Side-chain swaps in a nanobody against an archaeal iron-sulfur cluster assembly protein

Our target is an iron-sulfur cluster assembly protein, or possibly one domain of it, from a Candidatus Bathyarchaeota archaeon.

Target sequence: MPVDESKLSEEERIVYNALKDIRDPELGFSIVEAGFIDEVKVEDGRARIIYHLSAPFCPPIFALQIGLDIKHKLHSLPFIRESEVILVDHWQSEEINKAIRDYKP

Starting nanobody: DVQLVESGGGLVQPGGSLRLSCAASESIAGLGVMAWYRQGPGEQRELVAVILSGGSTVYADSVKGRFTISRDNAKNMVYLLMSNLRPEDTAVYYCNRYYAEPWGQGTQVTVSS

The site is mostly helical, taking in target residues I61 to H72 and E95 to D102, with a loop beyond them at Y103 to P105. Numbering runs sequentially along each chain and follows no antibody scheme. Every structure here is modelled, and every effect on binding is a computed judgment of that model, never a measurement. Each trial alters the working design, meaning the best so far, and is compared with it. Swaps are always in the binder.

1. We begin with G30→S in CDR1, and L52→M and V58→I in CDR2. G30 has no steady contact, L52 touches target A99, and V58 lies against target P60, I61 and L64. The variant ranks better and becomes the working design. S30 grazes target K104, M52 extends to target E95, K98 and D102, and I58 adds target E95 and I96. Binder V33 and S53 also gain hydrogen bonds to target D102. Fuller packing may help, though no swap can be credited alone.

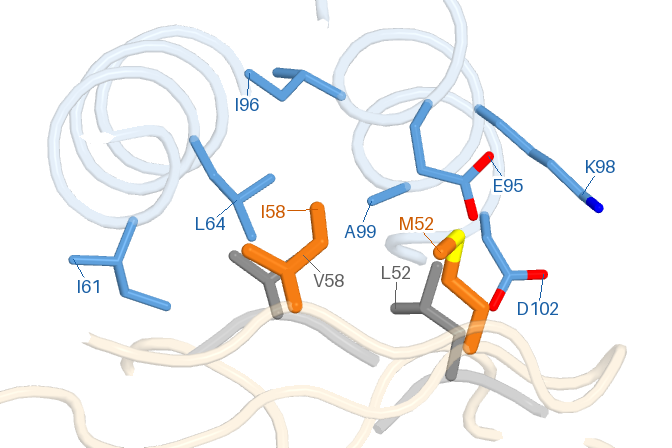
V58→I and L52→M near target I61, L64, E95, I96, K98, A99 and D102, with old side chains gray, new ones orange and target residues blue. Here and below, any dashes link polar atoms that lie close in one sampled model; a bond that most other predictions lack is treated as absent in the text.

2. Next is G54→D, at a CDR2 glycine with no lasting target contact. This is a better predicted binder, and we keep it. The aspartate forms a salt bridge with target K98, probably putting an idle position to use.

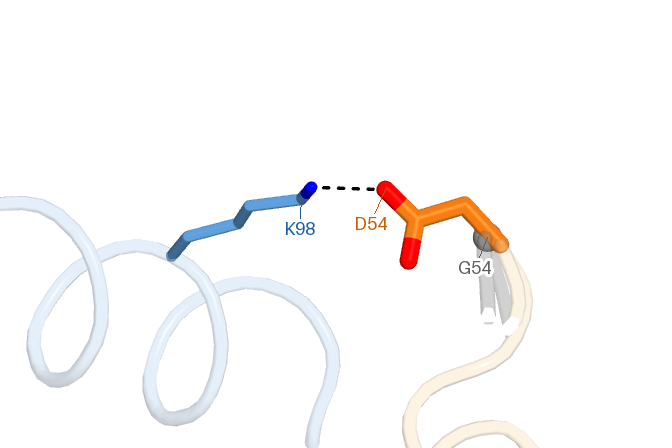
G54→D beside target K98.

3. S53→A removes the hydroxyl from a CDR2 serine that hydrogen-bonds to target D102 through both side chain and backbone. The design ranks far worse. Alanine only brushes D102, binder V33 loses its backbone bond to that residue, and M52 leaves target K98. A polar side chain here may help hold the neighboring backbone in place.

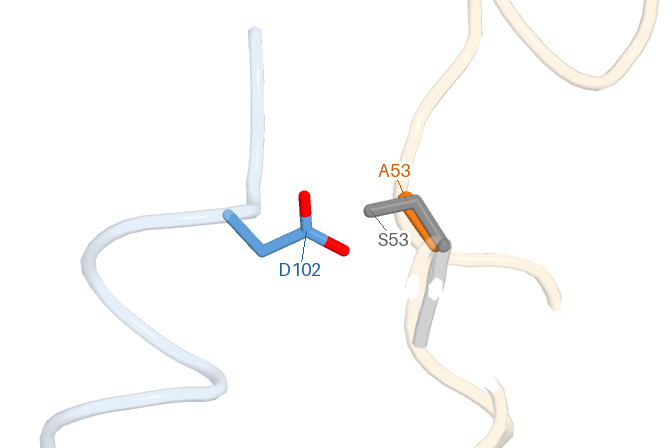
S53→A beside target D102.

4. In CDR3, Y99→R replaces a tyrosine that now rests on target H72. The result is expected to be a much stronger binder and is carried forward. Arginine still packs against H72 and forms a salt bridge with target D69, which binder Y98 now also leans on. The charge pairing seems to outweigh a lost hydrogen bond from binder R97 to the backbone of target K104.

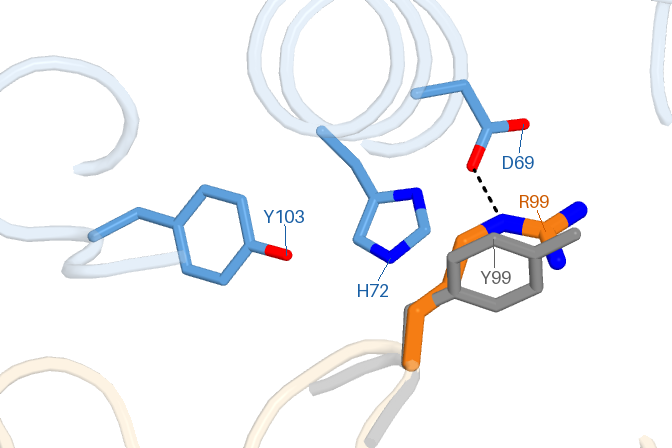
Y99→R with target D69, H72 and Y103.

5. Now we pair V33→L in CDR1 with Y98→G in CDR3. V33 touches target A99, D102 and Y103, while Y98 packs and hydrogen-bonds among target Q65, L68, D69 and Y103. The pair ranks better and joins the working design. L33 adds a backbone-to-backbone bond with target D102. G98 makes little contact, but the backbones of framework R45 and L47 now bond to target Q65. Removing the ring may let the nanobody settle differently, though the swaps are not tested separately.

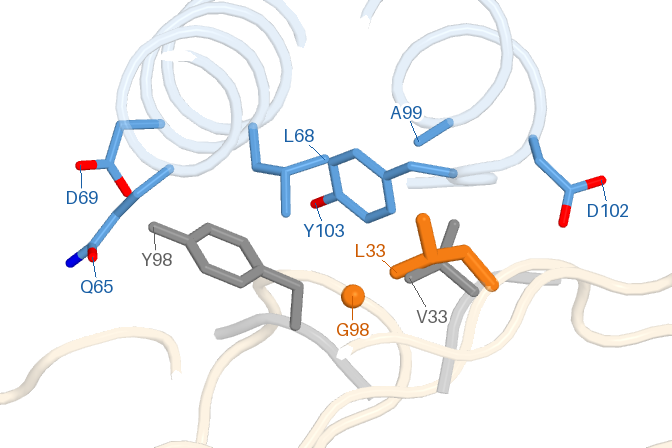
V33→L and Y98→G among target Q65, L68, D69, A99, D102 and Y103.

6. V50→H changes a CDR2 valine that sits on target L64. We get a much poorer predicted binder. Histidine keeps that contact and adds target A99, so lost contacts are not the explanation. A larger, polar ring may simply suit this nonpolar patch badly.

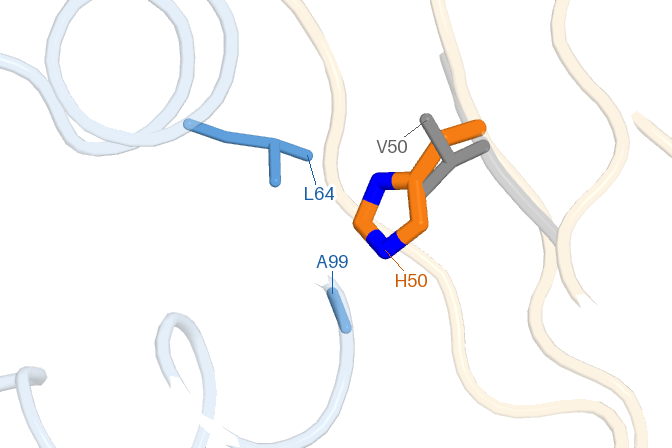
V50→H near target L64 and A99.

7. G32→T puts a branched side chain on a CDR1 glycine that grazes target D102 and K104. It ranks far worse, and the model finds no reliable placement for the nanobody. Perhaps the loop needs glycine's small size or backbone freedom.

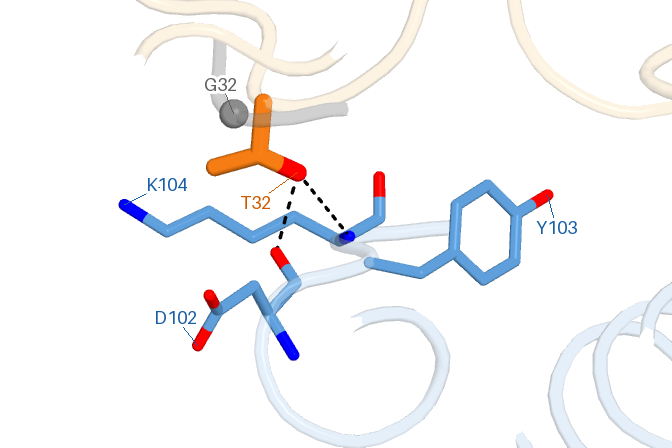
G32→T near target D102, Y103 and K104.

8. L31→Q in CDR1 comes with R97→A in CDR3. L31 lightly touches target D102 and K104, and R97 is again hydrogen-bonded to the K104 backbone. This is expected to be a much weaker binder, with no trustworthy docking. Losing the arginine's bond is a plausible cause, but the glutamine could contribute.

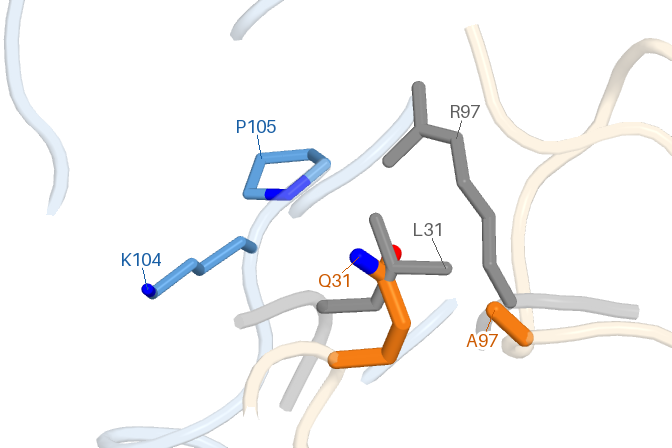
R97→A and L31→Q near target K104 and P105.

9. I58→N replaces the CDR2 isoleucine, which now packs against target E95. The variant ranks far worse, and its position on the target is uncertain. Asparagine is similar in size but polar, which suggests that this spot needs a hydrocarbon surface.

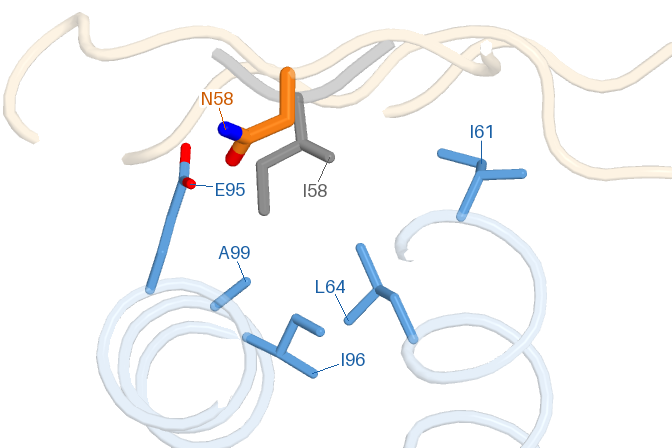
I58→N laid onto the earlier design's pose, with target I61, L64, E95, I96 and A99.

10. I58→Q tries a longer amide in place of the same isoleucine beside target E95. It too is a far poorer predicted binder without a dependable pose. Extra reach does not compensate, plausibly because nearby target I61, L64 and I96 favor a nonpolar partner.

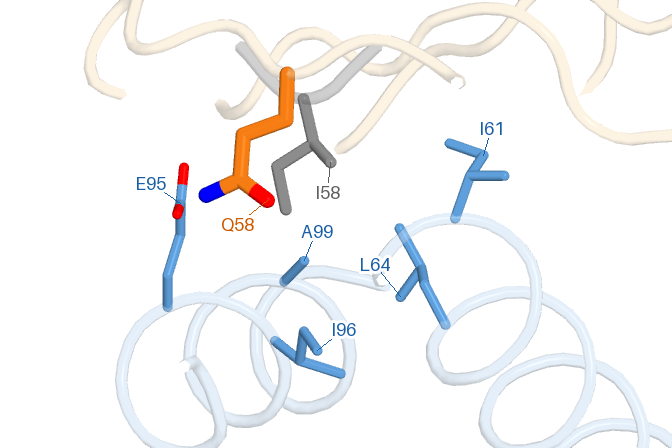
I58→Q laid onto the earlier design's pose, with target I61, L64, E95, I96 and A99.

11. R99→A trims the CDR3 arginine, which pairs with target D69 and lies along target L68, H72 and Y103, bonding to H72 and Y103 through its backbone. The design ranks far worse, and no convincing complex emerges. Alanine offers neither charge nor length, so it probably removes an anchor.

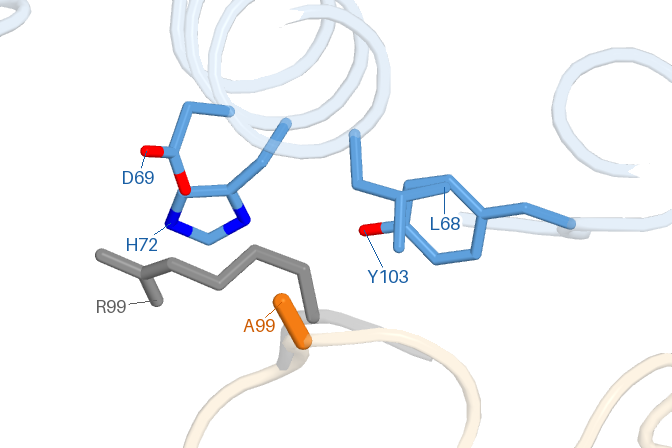
R99→A laid onto the earlier design's pose, with target L68, D69, H72 and Y103.

12. We combine L33→F and G98→S. L33 packs on target A99, D102 and Y103, with backbone bonds to D102, while G98 skims target L68 and Y103. A much weaker binder is expected. F33 trades target A99 for L68 and loses the backbone-to-backbone bond, and S98 hydrogen-bonds to target Y103. The framework bonds to target Q65 disappear. Added bulk at either position may unseat the nanobody.

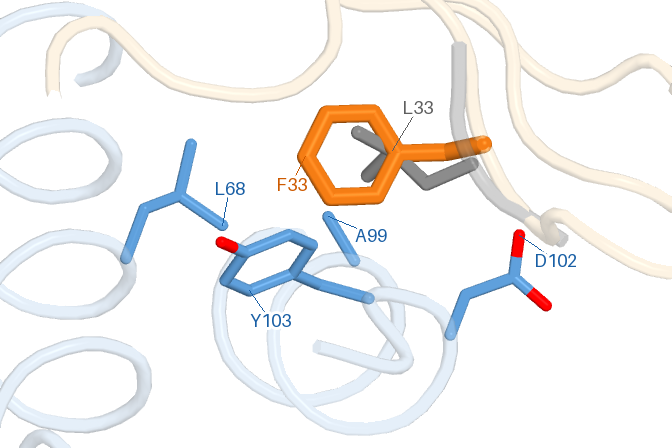
L33→F among target L68, A99, D102 and Y103.

13. D54→W exchanges the aspartate paired with target K98 for a large aromatic ring. The ranking is about the same, so D54 stays. Tryptophan packs on target K98 and D102, while binder M52 and S56 lose hold of K98 and L33 leaves target Y103. Packing apparently can stand in for the salt bridge.

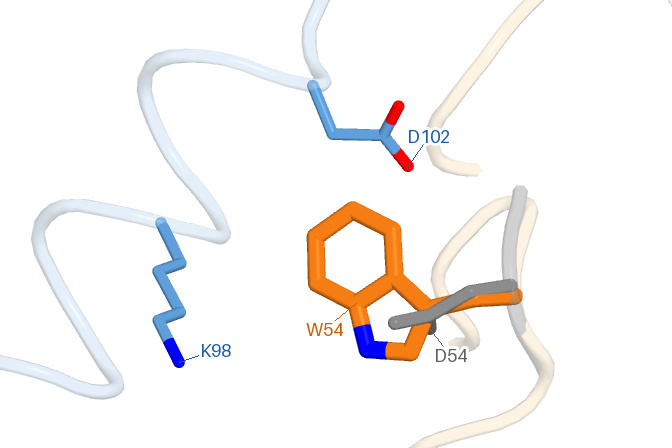
D54→W beside target K98 and D102.

14. S30→T and L31→R alter CDR1 residues that only brush target K104 and, for L31, target D102. The result is a comparable predicted binder, and the working design stands. The new side chains make the same glancing contacts, probably because they sit at the rim of the interface.

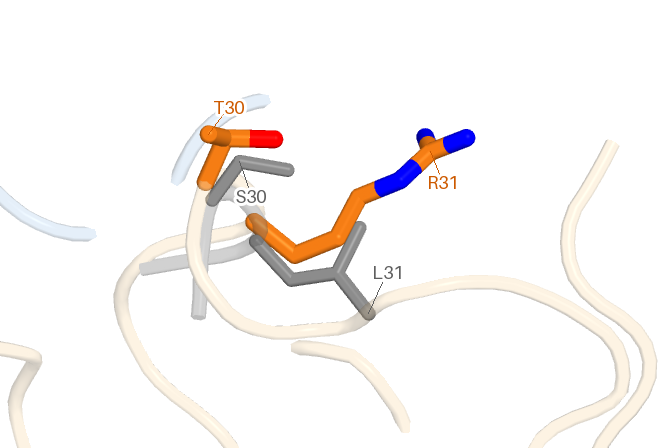
L31→R and S30→T, with no target residue close enough to be drawn.

15. S30→Y, L31→D and L33→M change those rim residues along with the leucine on target A99, D102 and Y103. This ranks far worse. The pose shifts, Y30 and D31 have no steady contact, and M33 keeps only target A99. Binder I58 gains packing, but the backbone bonds to target D102 from position 33, and to target Q65 from the framework, are gone. Those losses may be the cost, though we cannot assign them to one swap.

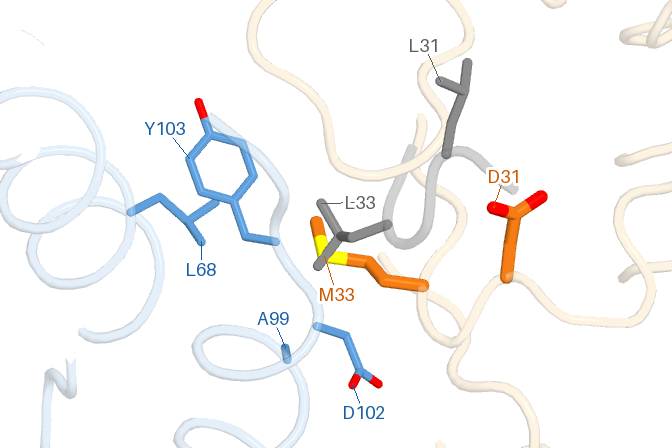
L33→M and L31→D near target L68, A99, D102 and Y103.

16. L33→V restores the starting valine at that position, while M52→N replaces the methionine lying across target K98, A99 and D102. The variant is expected to bind about as well and is not adopted. V33 preserves the backbone bonds to target D102, N52 touches only target A99, and the S30 backbone bonds to target K104. Keeping the hold on D102 may matter more than the extra packing.

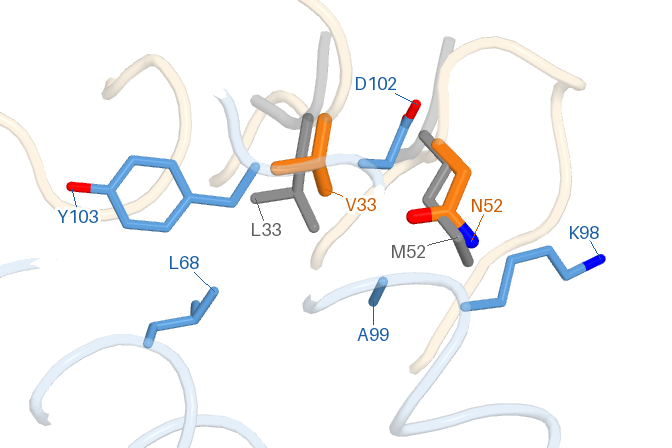
L33→V and M52→N near target L68, K98, A99, D102 and Y103.

17. G98→R and R99→Y move the arginine back one place. G98 barely reaches target L68 and Y103, whereas R99 holds the salt bridge to target D69. The outcome is a far poorer predicted binder. R98 merely grazes target Y103, and Y99 contacts target Q65, L68 and D69 without a charge pair. The framework bonds to Q65 are lost too. The positive charge seems useful only where it can reach D69.

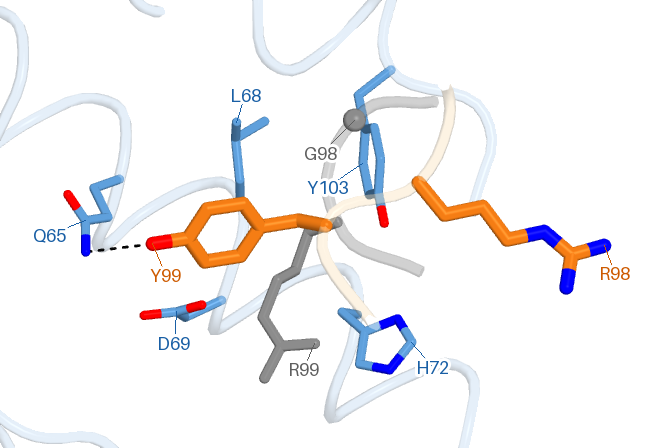
R99→Y and G98→R among target Q65, L68, D69, H72 and Y103.

18. S53→D puts an acid in place of the serine hydrogen-bonded to target D102. It ranks about the same, and the serine remains. Aspartate loses the side-chain bond and brings like charges together, yet its backbone still bonds to D102, and the S30 backbone bonds to target K104. Since alanine loses the backbone bond at 53, that link may matter more than the hydroxyl itself.

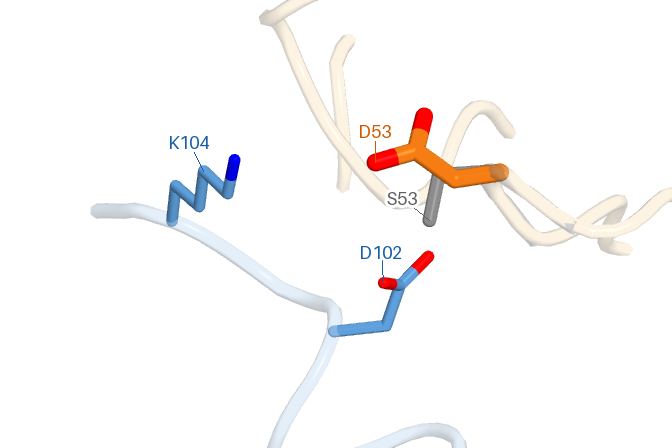
S53→D near target D102 and K104.

The best design overall comes from trial 5 and carries G30→S, V33→L, L52→M, G54→D, V58→I, Y98→G and Y99→R. It ranks far better than the start, and its interface is predicted with confidence.

Final nanobody: DVQLVESGGGLVQPGGSLRLSCAASESIASLGLMAWYRQGPGEQRELVAVIMSDGSTIYADSVKGRFTISRDNAKNMVYLLMSNLRPEDTAVYYCNRGRAEPWGQGTQVTVSS

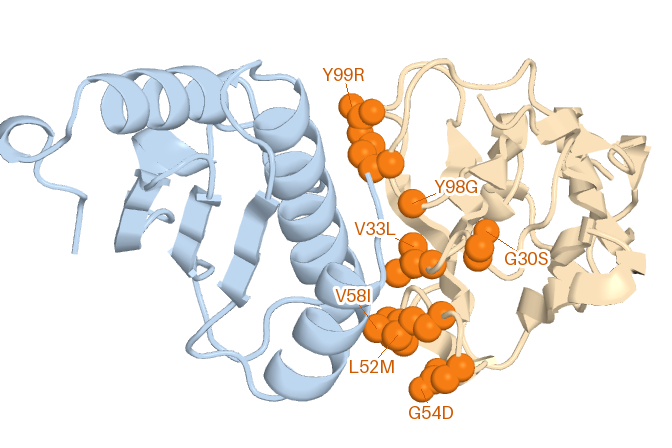
The whole final complex, with the target pale blue, the binder pale orange and side chains that differ from the start as orange spheres.

So what does this target want? The predictions favor arginine at binder 99, pairing with target D69 and lying along target L68, H72 and Y103. They favor backbone bonds to target D102, supported by leucine or valine at binder 33 and serine or aspartate at 53. Binder 50 and 58 do best with branched nonpolar side chains. Glycine at binder 98 accompanies the framework bonds to target Q65, and R97 is probably worth keeping for the target K104 backbone.

There is more latitude at binder 54, where either an acid or tryptophan engages target K98, and some at 30, 31 and 52. The predictions argue against histidine at 50, amides at 58, alanine at 53 or 99, threonine in place of G32, and combinations that loosen the hold on target D102 or Q65.